User: The target is a bacterial YbgC/FadM family acyl-CoA thioesterase: MENRLAVKVYYEDTDALGVVYYANYLKYFERSRTELIAGMGKTVREWNEDGYNFVVVKMTIKFHQPGKLGDECEVRTKIVPGSDYKLKMHQRLYRGEQLLTEADVHIACLDEDLTIRELPEMLVVWDDD

The starting design is a 74-residue minibinder: NIVLDAVEAILDFLLPDYSGEPMTITIELDFDAASDEPSFVLLAVERDGGVTTVPFEFNLGDGRRVDVRITIEN

A model of the two together, with the target as the first chain:
Amino acid sequence: MENRLAVKVYYEDTDALGVVYYANYLKYFERSRTELIAGMGKTVREWNEDGYNFVVVKMTIKFHQPGKLGDECEVRTKIVPGSDYKLKMHQRLYRGEQLLTEADVHIACLDEDLTIRELPEMLVVWDDD
Amino acid sequence: NIVLDAVEAILDFLLPDYSGEPMTITIELDFDAASDEPSFVLLAVERDGGVTTVPFEFNLGDGRRVDVRITIEN
Repeated sequence: MENRLAVKVYYEDTDALGVVYYANYLKYFERSRTELIAGMGKTVREWNEDGYNFVVVKMTIKFHQPGKLGDECEVRTKIVPGSDYKLKMHQRLYRGEQLLTEADVHIACLDEDLTIRELPEMLVVWDDD
Repeated sequence: NIVLDAVEAILDFLLPDYSGEPMTITIELDFDAASDEPSFVLLAVERDGGVTTVPFEFNLGDGRRVDVRITIEN
């Protein structure tokens, strides 16, 4: 399962040199994760209403090349094999064919009391052999 | 998603400008810590061999604490 999200770099995203602030990459990636989950059948809001609350527990981000004002980029997000407790995603930000930033993200699910619970079964991806 | 909003604010404060150099940032959250009241505490920043570690505690005020560690490698 993969999401592709078009992202244009606006003035508000950039510092005085026209380079994207580090924190804004996290926002671009988060939007793509939100859309990926929605594309699987239920939105994050619907999951929250059903007592499933997603939290990032680990994120490793590699910054290769800066995004710049006016760039037209694409976030690509895919689910990789995880477990019934851990949703793993690999995310990449491209400008054309150039990889700007990539991330590995581990996501857990909490119940309404903020205690770790199993992921919804439809979001579980096993390593098939 | 209060904890991730806090992480984003910390990154904006610590790394306001992109230097253009390749860099890796690792963010780890530990939700099983205990706490007695809401708080945010930035602990001592550690630097070792080009690796900078920024630990902080985010207390939810309901008996739960999130220990966050941001590691920056150039």

How does it sit on the target?

Advisor: Its first strand pairs with a target strand, with backbone hydrogen bonds from binder M23, I25, I27 and L29 to target F63, I61, M59 and V57, respectively. Its first helix lies against target L26 and K27, and the following loop reaches target V19, Y22 and P66. The structures and all effects on binding are computed predictions, not measurements.

User: Binder S19 hydrogen-bonds through its backbone to target Y22, and M23 rests against target Y22 and F63. What about S to I at position 19 and M to L at position 23?

Advisor: Computed binding goes up, and this variant becomes the working design. Both positions keep their contacts, while binder E8 gains a salt bridge to target K27 and binder Y18 leaves target Y22 and F63. Leucine may fit the aromatic patch better, but neither substitution is tested alone.

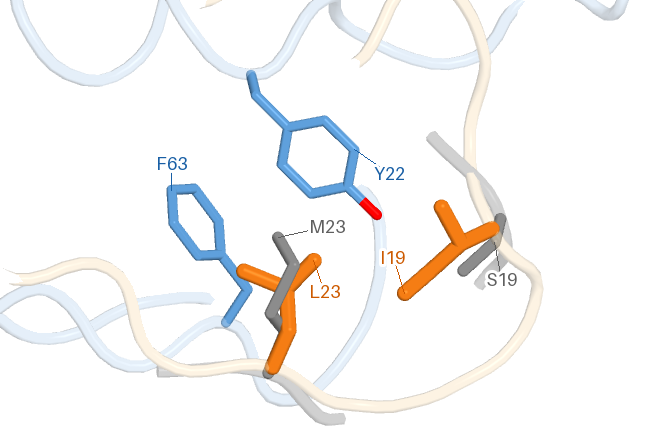
S to I at position 19 and M to L at position 23 beside target Y22 and F63, with old side chains gray, new ones orange and target residues blue. Here and below, any dashes link polar atoms that lie close in one sampled model; the text follows the consensus of the predictions, so the two can differ.

User: What of I to H at position 25 and E to R at position 28? I25 contacts target I61 and F63, and E28 lies against target K58.

Advisor: This variant scores far below the working design. It has no reliable predicted placement, so contacts cannot explain why. Polar histidine may suit target F63 poorly, and arginine may repel target K58.

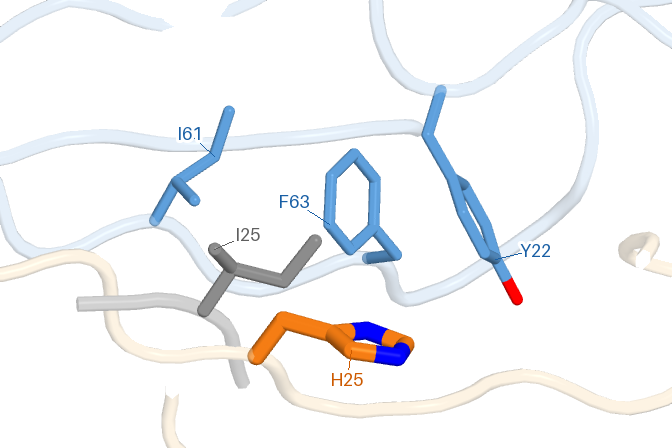
I to H at position 25, with target Y22, I61 and F63.

User: Binder D32 has no steady contact, and L60 grazes target L114. How do D to E at position 32 and L to D at position 60 fare?

Advisor: The predicted effect is negative, so neither is kept. E32 brushes target L114, D60 makes no lasting contact, and binder I19 loses its hydrogen bond to target Y22. That distant loss may contribute, but the cause is unclear.

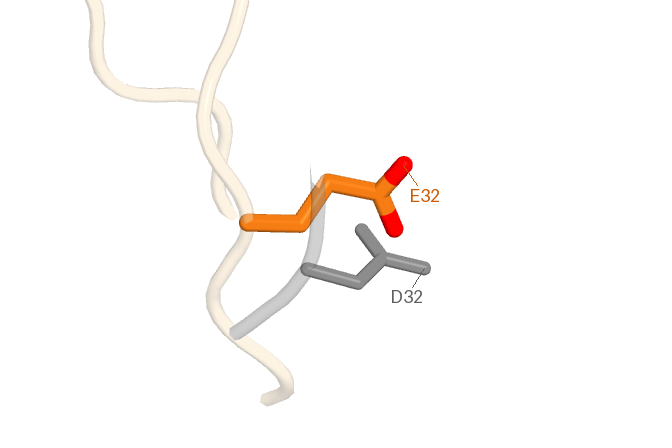
D to E at position 32, with no target residue close enough to draw.

User: And E to A at position 8 with Y to H at position 18? E8 contacts target A23, L26 and K27, while Y18 lies against target V19 and P66.

Advisor: Computed binding goes down sharply. A8 retains only target A23, losing the salt bridge, and H18 merely skims the surface. Binder L11 also leaves target L26, suggesting that the helix sits less snugly.

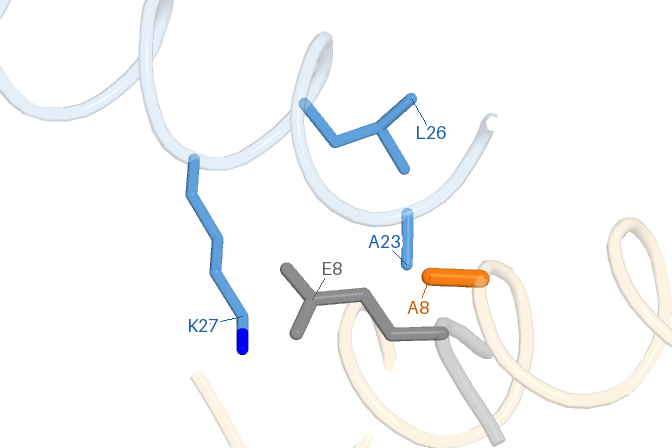
E to A at position 8, with target A23, L26 and K27.

User: Suppose E to A at position 8 comes with Y to K at position 18 and I to P at position 19, whose backbone bonds to target Y22?

Advisor: By the model, this variant is far less likely to bind. A8 again reaches only target A23, and neither K18 nor P19 holds a contact. Proline has no backbone amide hydrogen and may distort the loop, though any of the three could contribute.

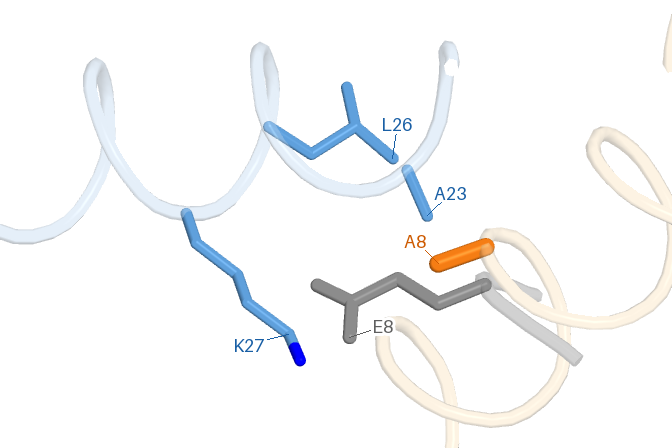
E to A at position 8, beside target A23, L26 and K27.

User: How about Y to H at position 18 with L to F at position 29? Y18 touches target V19 and P66, and L29 pairs with target V57.

Advisor: The predicted effect is strongly negative. F29 keeps the pairing and adds target V56, but H18 loses target P66 and binder I19 loses its hydrogen bond. Histidine may fill tyrosine's place poorly, or phenylalanine may crowd the strand.

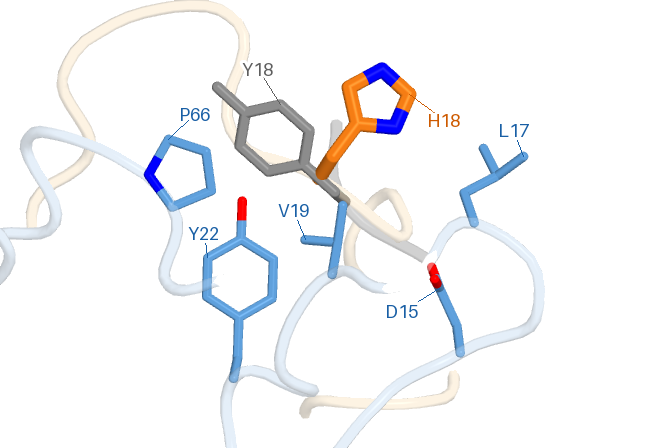
Y to H at position 18, with target D15, L17, V19, Y22 and P66.

User: Binder F31 sits on target V55 and V57, and A33 has no steady contact. What about F to Y at position 31 and A to K at position 33?

Advisor: The variant scores above the working design and replaces it. Y31 keeps both valine contacts and adds a hydrogen bond to the backbone of target V56, while K33 has no stable partner. The added hydroxyl is a plausible reason, though it is not isolated.

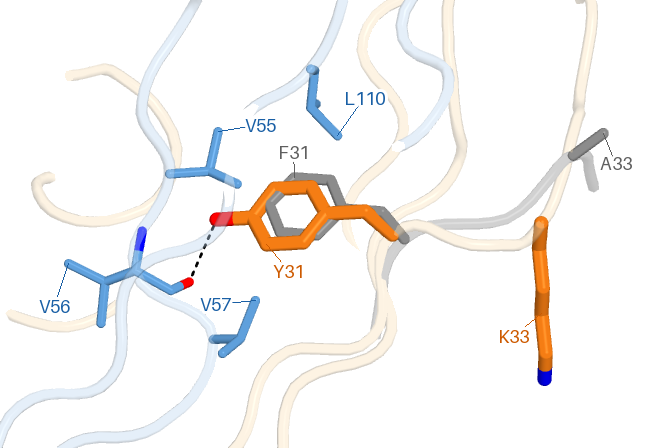
F to Y at position 31 and A to K at position 33, with target V55, V56, V57 and L110.

User: What follows from I to V at position 25 and T to V at position 26? I25 leans on target F63, and T26 grazes target K58, M59 and T60.

Advisor: Computed binding goes down. V25 keeps the strand pairing and target F63, and V26 meets target T60, but the binder's loop loses its contact with target V19 and its bond to target Y22. The shorter V25 may fill its space less well.

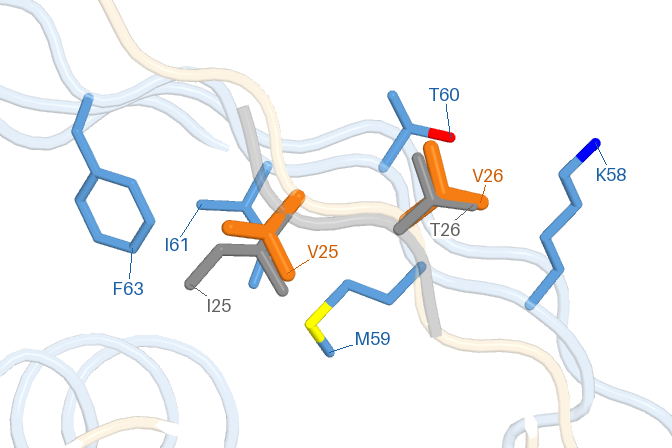
I to V at position 25 and T to V at position 26, with target K58, M59, T60, I61 and F63.

User: And N to S at position 1 with L to I at position 29? N1 brushes target E30, and L29 now contacts target V56 and V57.

Advisor: Computed binding is about unchanged, and the working design stays. S1 still brushes target E30, and I29 holds target V57 but not V56. Either aliphatic side chain seems adequate there.

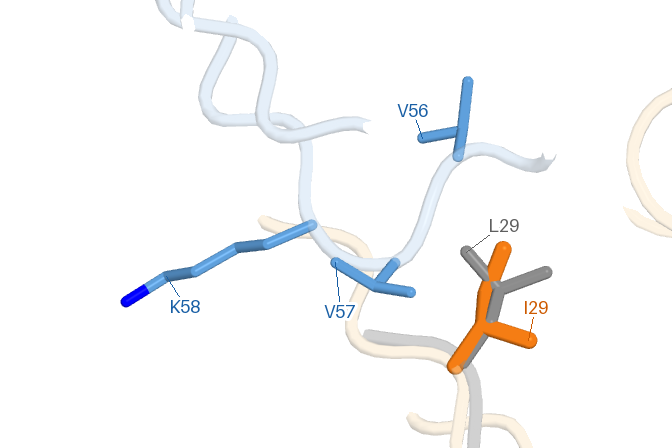
L to I at position 29, with target V56, V57 and K58.

User: Binder E21 lightly touches target Y22, and E28 rests on target K58. What about E to L at position 21 and E to P at position 28?

Advisor: The model makes binding much less likely and settles on no dependable placement. Proline may disrupt the pairing strand, an inference from chemistry alone.

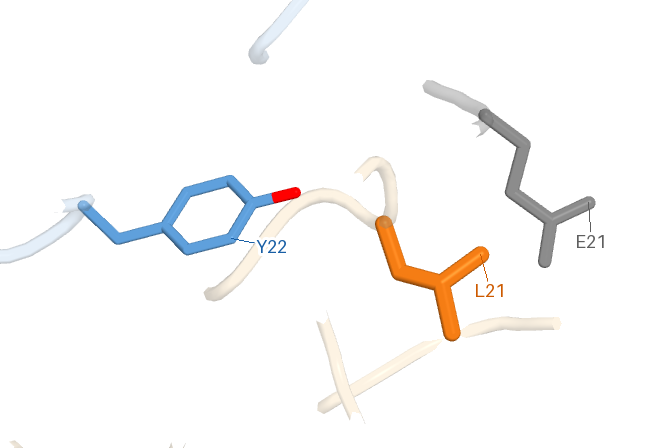
E to L at position 21 near target Y22, with the variant laid onto the earlier design's pose.

User: What of I to R at position 19 and G to L at position 63? I19 bonds to target Y22, and binder G63 grazes target L114.

Advisor: Computed binding goes down steeply, and the binder's placement is uncertain. Arginine may unsettle one loop, or leucine may strain another that needs glycine's flexibility.

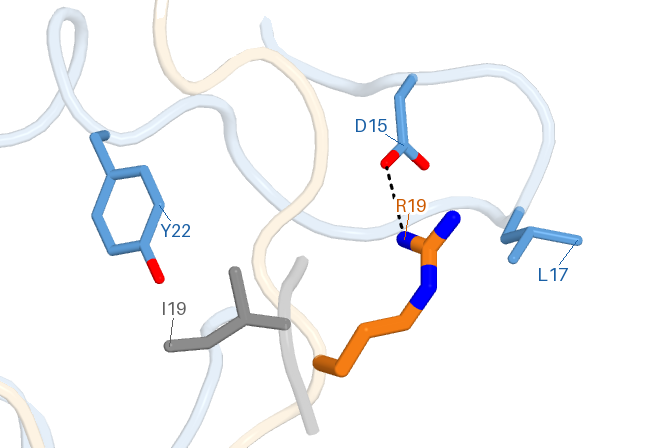
I to R at position 19, with target D15, L17 and Y22.

User: Binder I25 pairs with target I61, and R64 lies against target L114. How do I to P at position 25 and R to M at position 64 fare?

Advisor: They score far below the working design, with no trustworthy arrangement of the complex. Proline cannot donate a backbone hydrogen bond, so it probably interrupts the strand pairing.

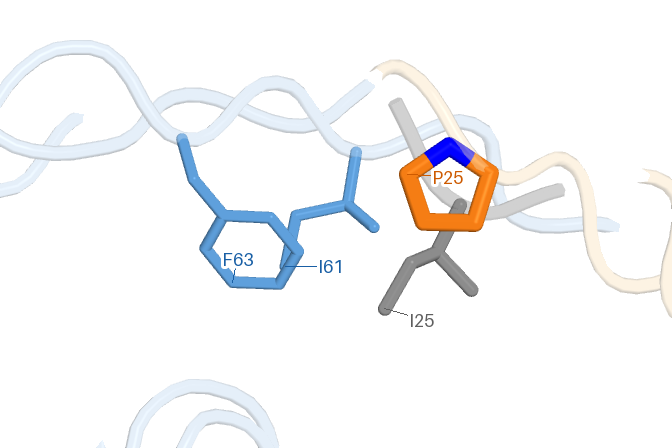
I to P at position 25, with target I61 and F63.

User: Suppose R to M at position 64 comes with L to M at position 4 and L to K at position 43? L4 skims target E30, R33 and V56, and L43 has no steady contact.

Advisor: The predicted effect is positive, and all three enter the working design. M64 keeps target L114, M4 brushes target L26 and V56, and K43 has no partner. Binder Y31 now also presses against target V56, and K33 hydrogen-bonds to target T115. Uncharged methionine may suit the target's leucine, but the credit cannot be divided.

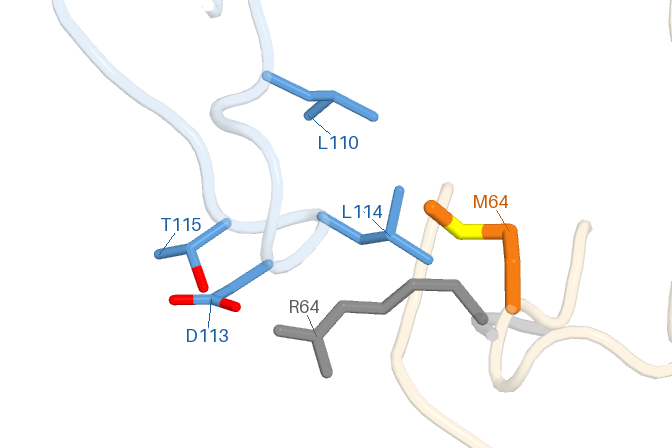
R to M at position 64, with target L110, D113, L114 and T115.

User: What about D to E at position 12 and I to A at position 19? D12 grazes target Y21 and A23, while I19 both bonds to and rests against target Y22.

Advisor: Computed binding goes down a long way. E12 meets target A23, and A19 still touches target Y22 but loses the hydrogen bond. Binder Y18 leaves target V19 and P66, so isoleucine may help position the loop.

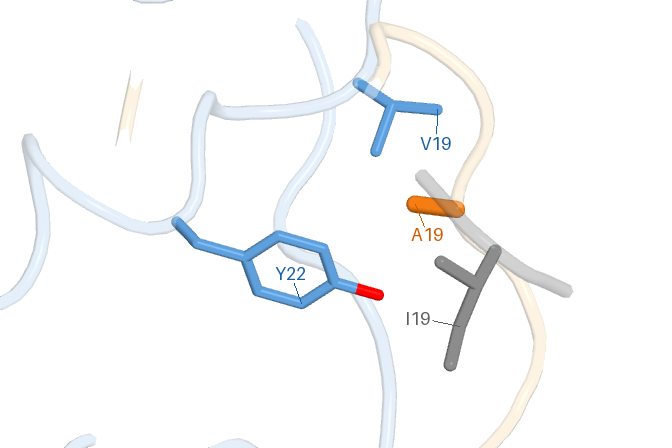
I to A at position 19, with target V19 and Y22.

User: And I to A at position 2 with L to D at position 60? Neither now touches the target steadily.

Advisor: This variant is more likely to bind, by the model, and becomes the working design. Neither new residue holds a contact, and although binder K33 gains target L114, the contacts offer little explanation. D60 scores below the earlier working design when paired with E32, so its companion or the background may matter.

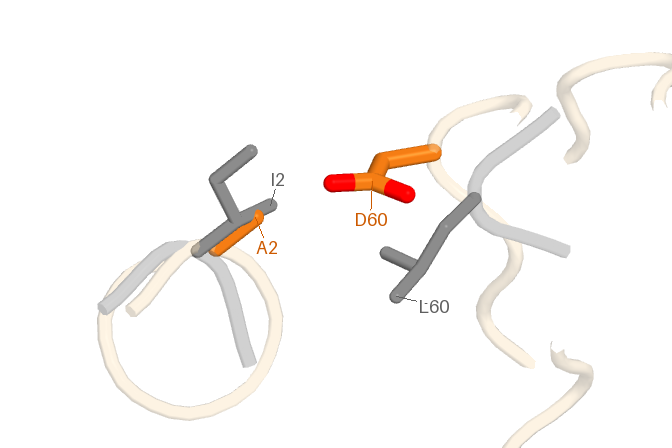
I to A at position 2 and L to D at position 60, with no target residue close enough to draw.

User: Binder L11 sits against target A23 and L26, and G50 has no regular contact. What of L to I at position 11 and G to N at position 50?

Advisor: The predicted effect is about neutral, so neither is kept. I11 adds target Y22, N50 has no partner, and binder K33 loses its bond to target T115. The gain and loss may offset each other.

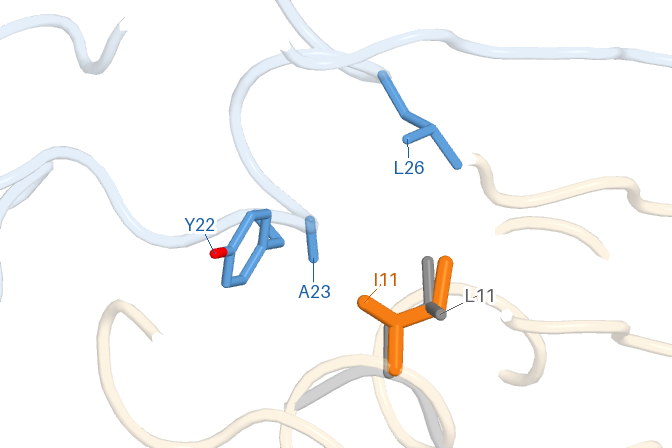
L to I at position 11, with target Y22, A23 and L26.

User: How about Y to K at position 18 and D to F at position 32? Y18 covers target V19 and P66, and D32 has no steady partner.

Advisor: It scores below the working design. K18 keeps target V19 but loses P66, and F32 only brushes target L114. Binder K33 gains a salt bridge to target D113, but I19 loses its bond to target Y22. Flexible lysine probably replaces a flat ring poorly.

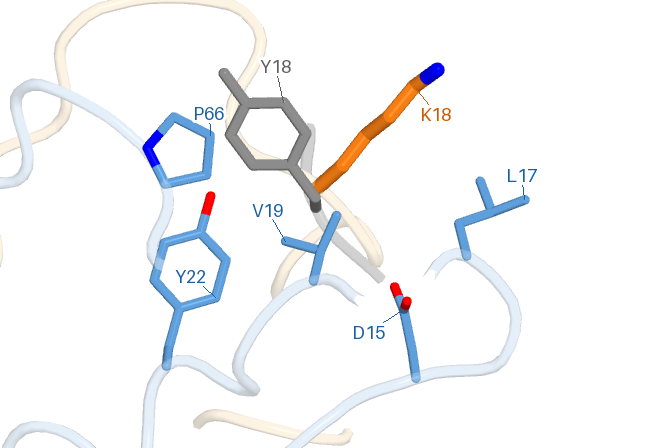
Y to K at position 18, with target D15, L17, V19, Y22 and P66.

User: Which design is best overall?

Advisor: The working design, carrying A2, M4, I19, L23, Y31, K33, K43, D60 and M64, scores far above the start and has a confidently predicted interface: NAVMDAVEAILDFLLPDYIGEPLTITIELDYDKASDEPSFVLKAVERDGGVTTVPFEFNDGDGMRVDVRITIEN

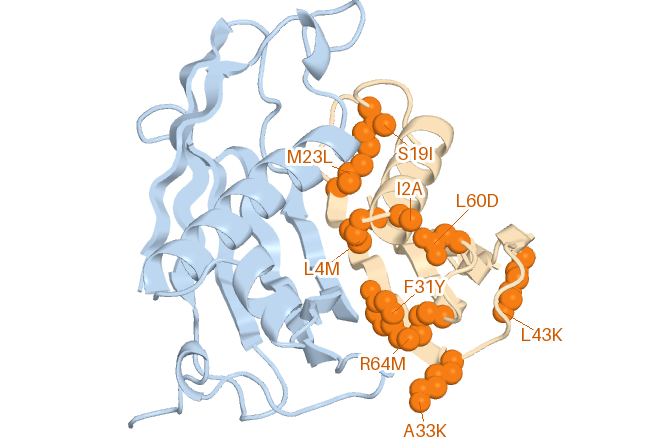
The whole final complex, with the target pale blue, the binder pale orange and side chains that differ from the start as orange spheres.

User: What does this target want from a binder?

Advisor: The predictions favor an unbroken binder strand, paired through positions 23, 25, 27 and 29. It presents hydrophobic L23 and I25 to target F63, leucine or isoleucine at 29 to target V57, and Y31 to the target's valines and the backbone of V56. Nearby, binder K33 and M64 meet the loop around target L114.

On the helix side, they favor binder E8 opposite target K27, an aliphatic residue at 11 against target L26, Y18 on target V19 and P66, and L15 and I19 beside target Y22.

They disfavor variants with proline at binder positions 19, 25 or 28, histidine or valine at 25, alanine at 8 or 19, arginine at 19, or histidine or lysine at 18. Because every variant combines substitutions, each single-position preference remains an inference.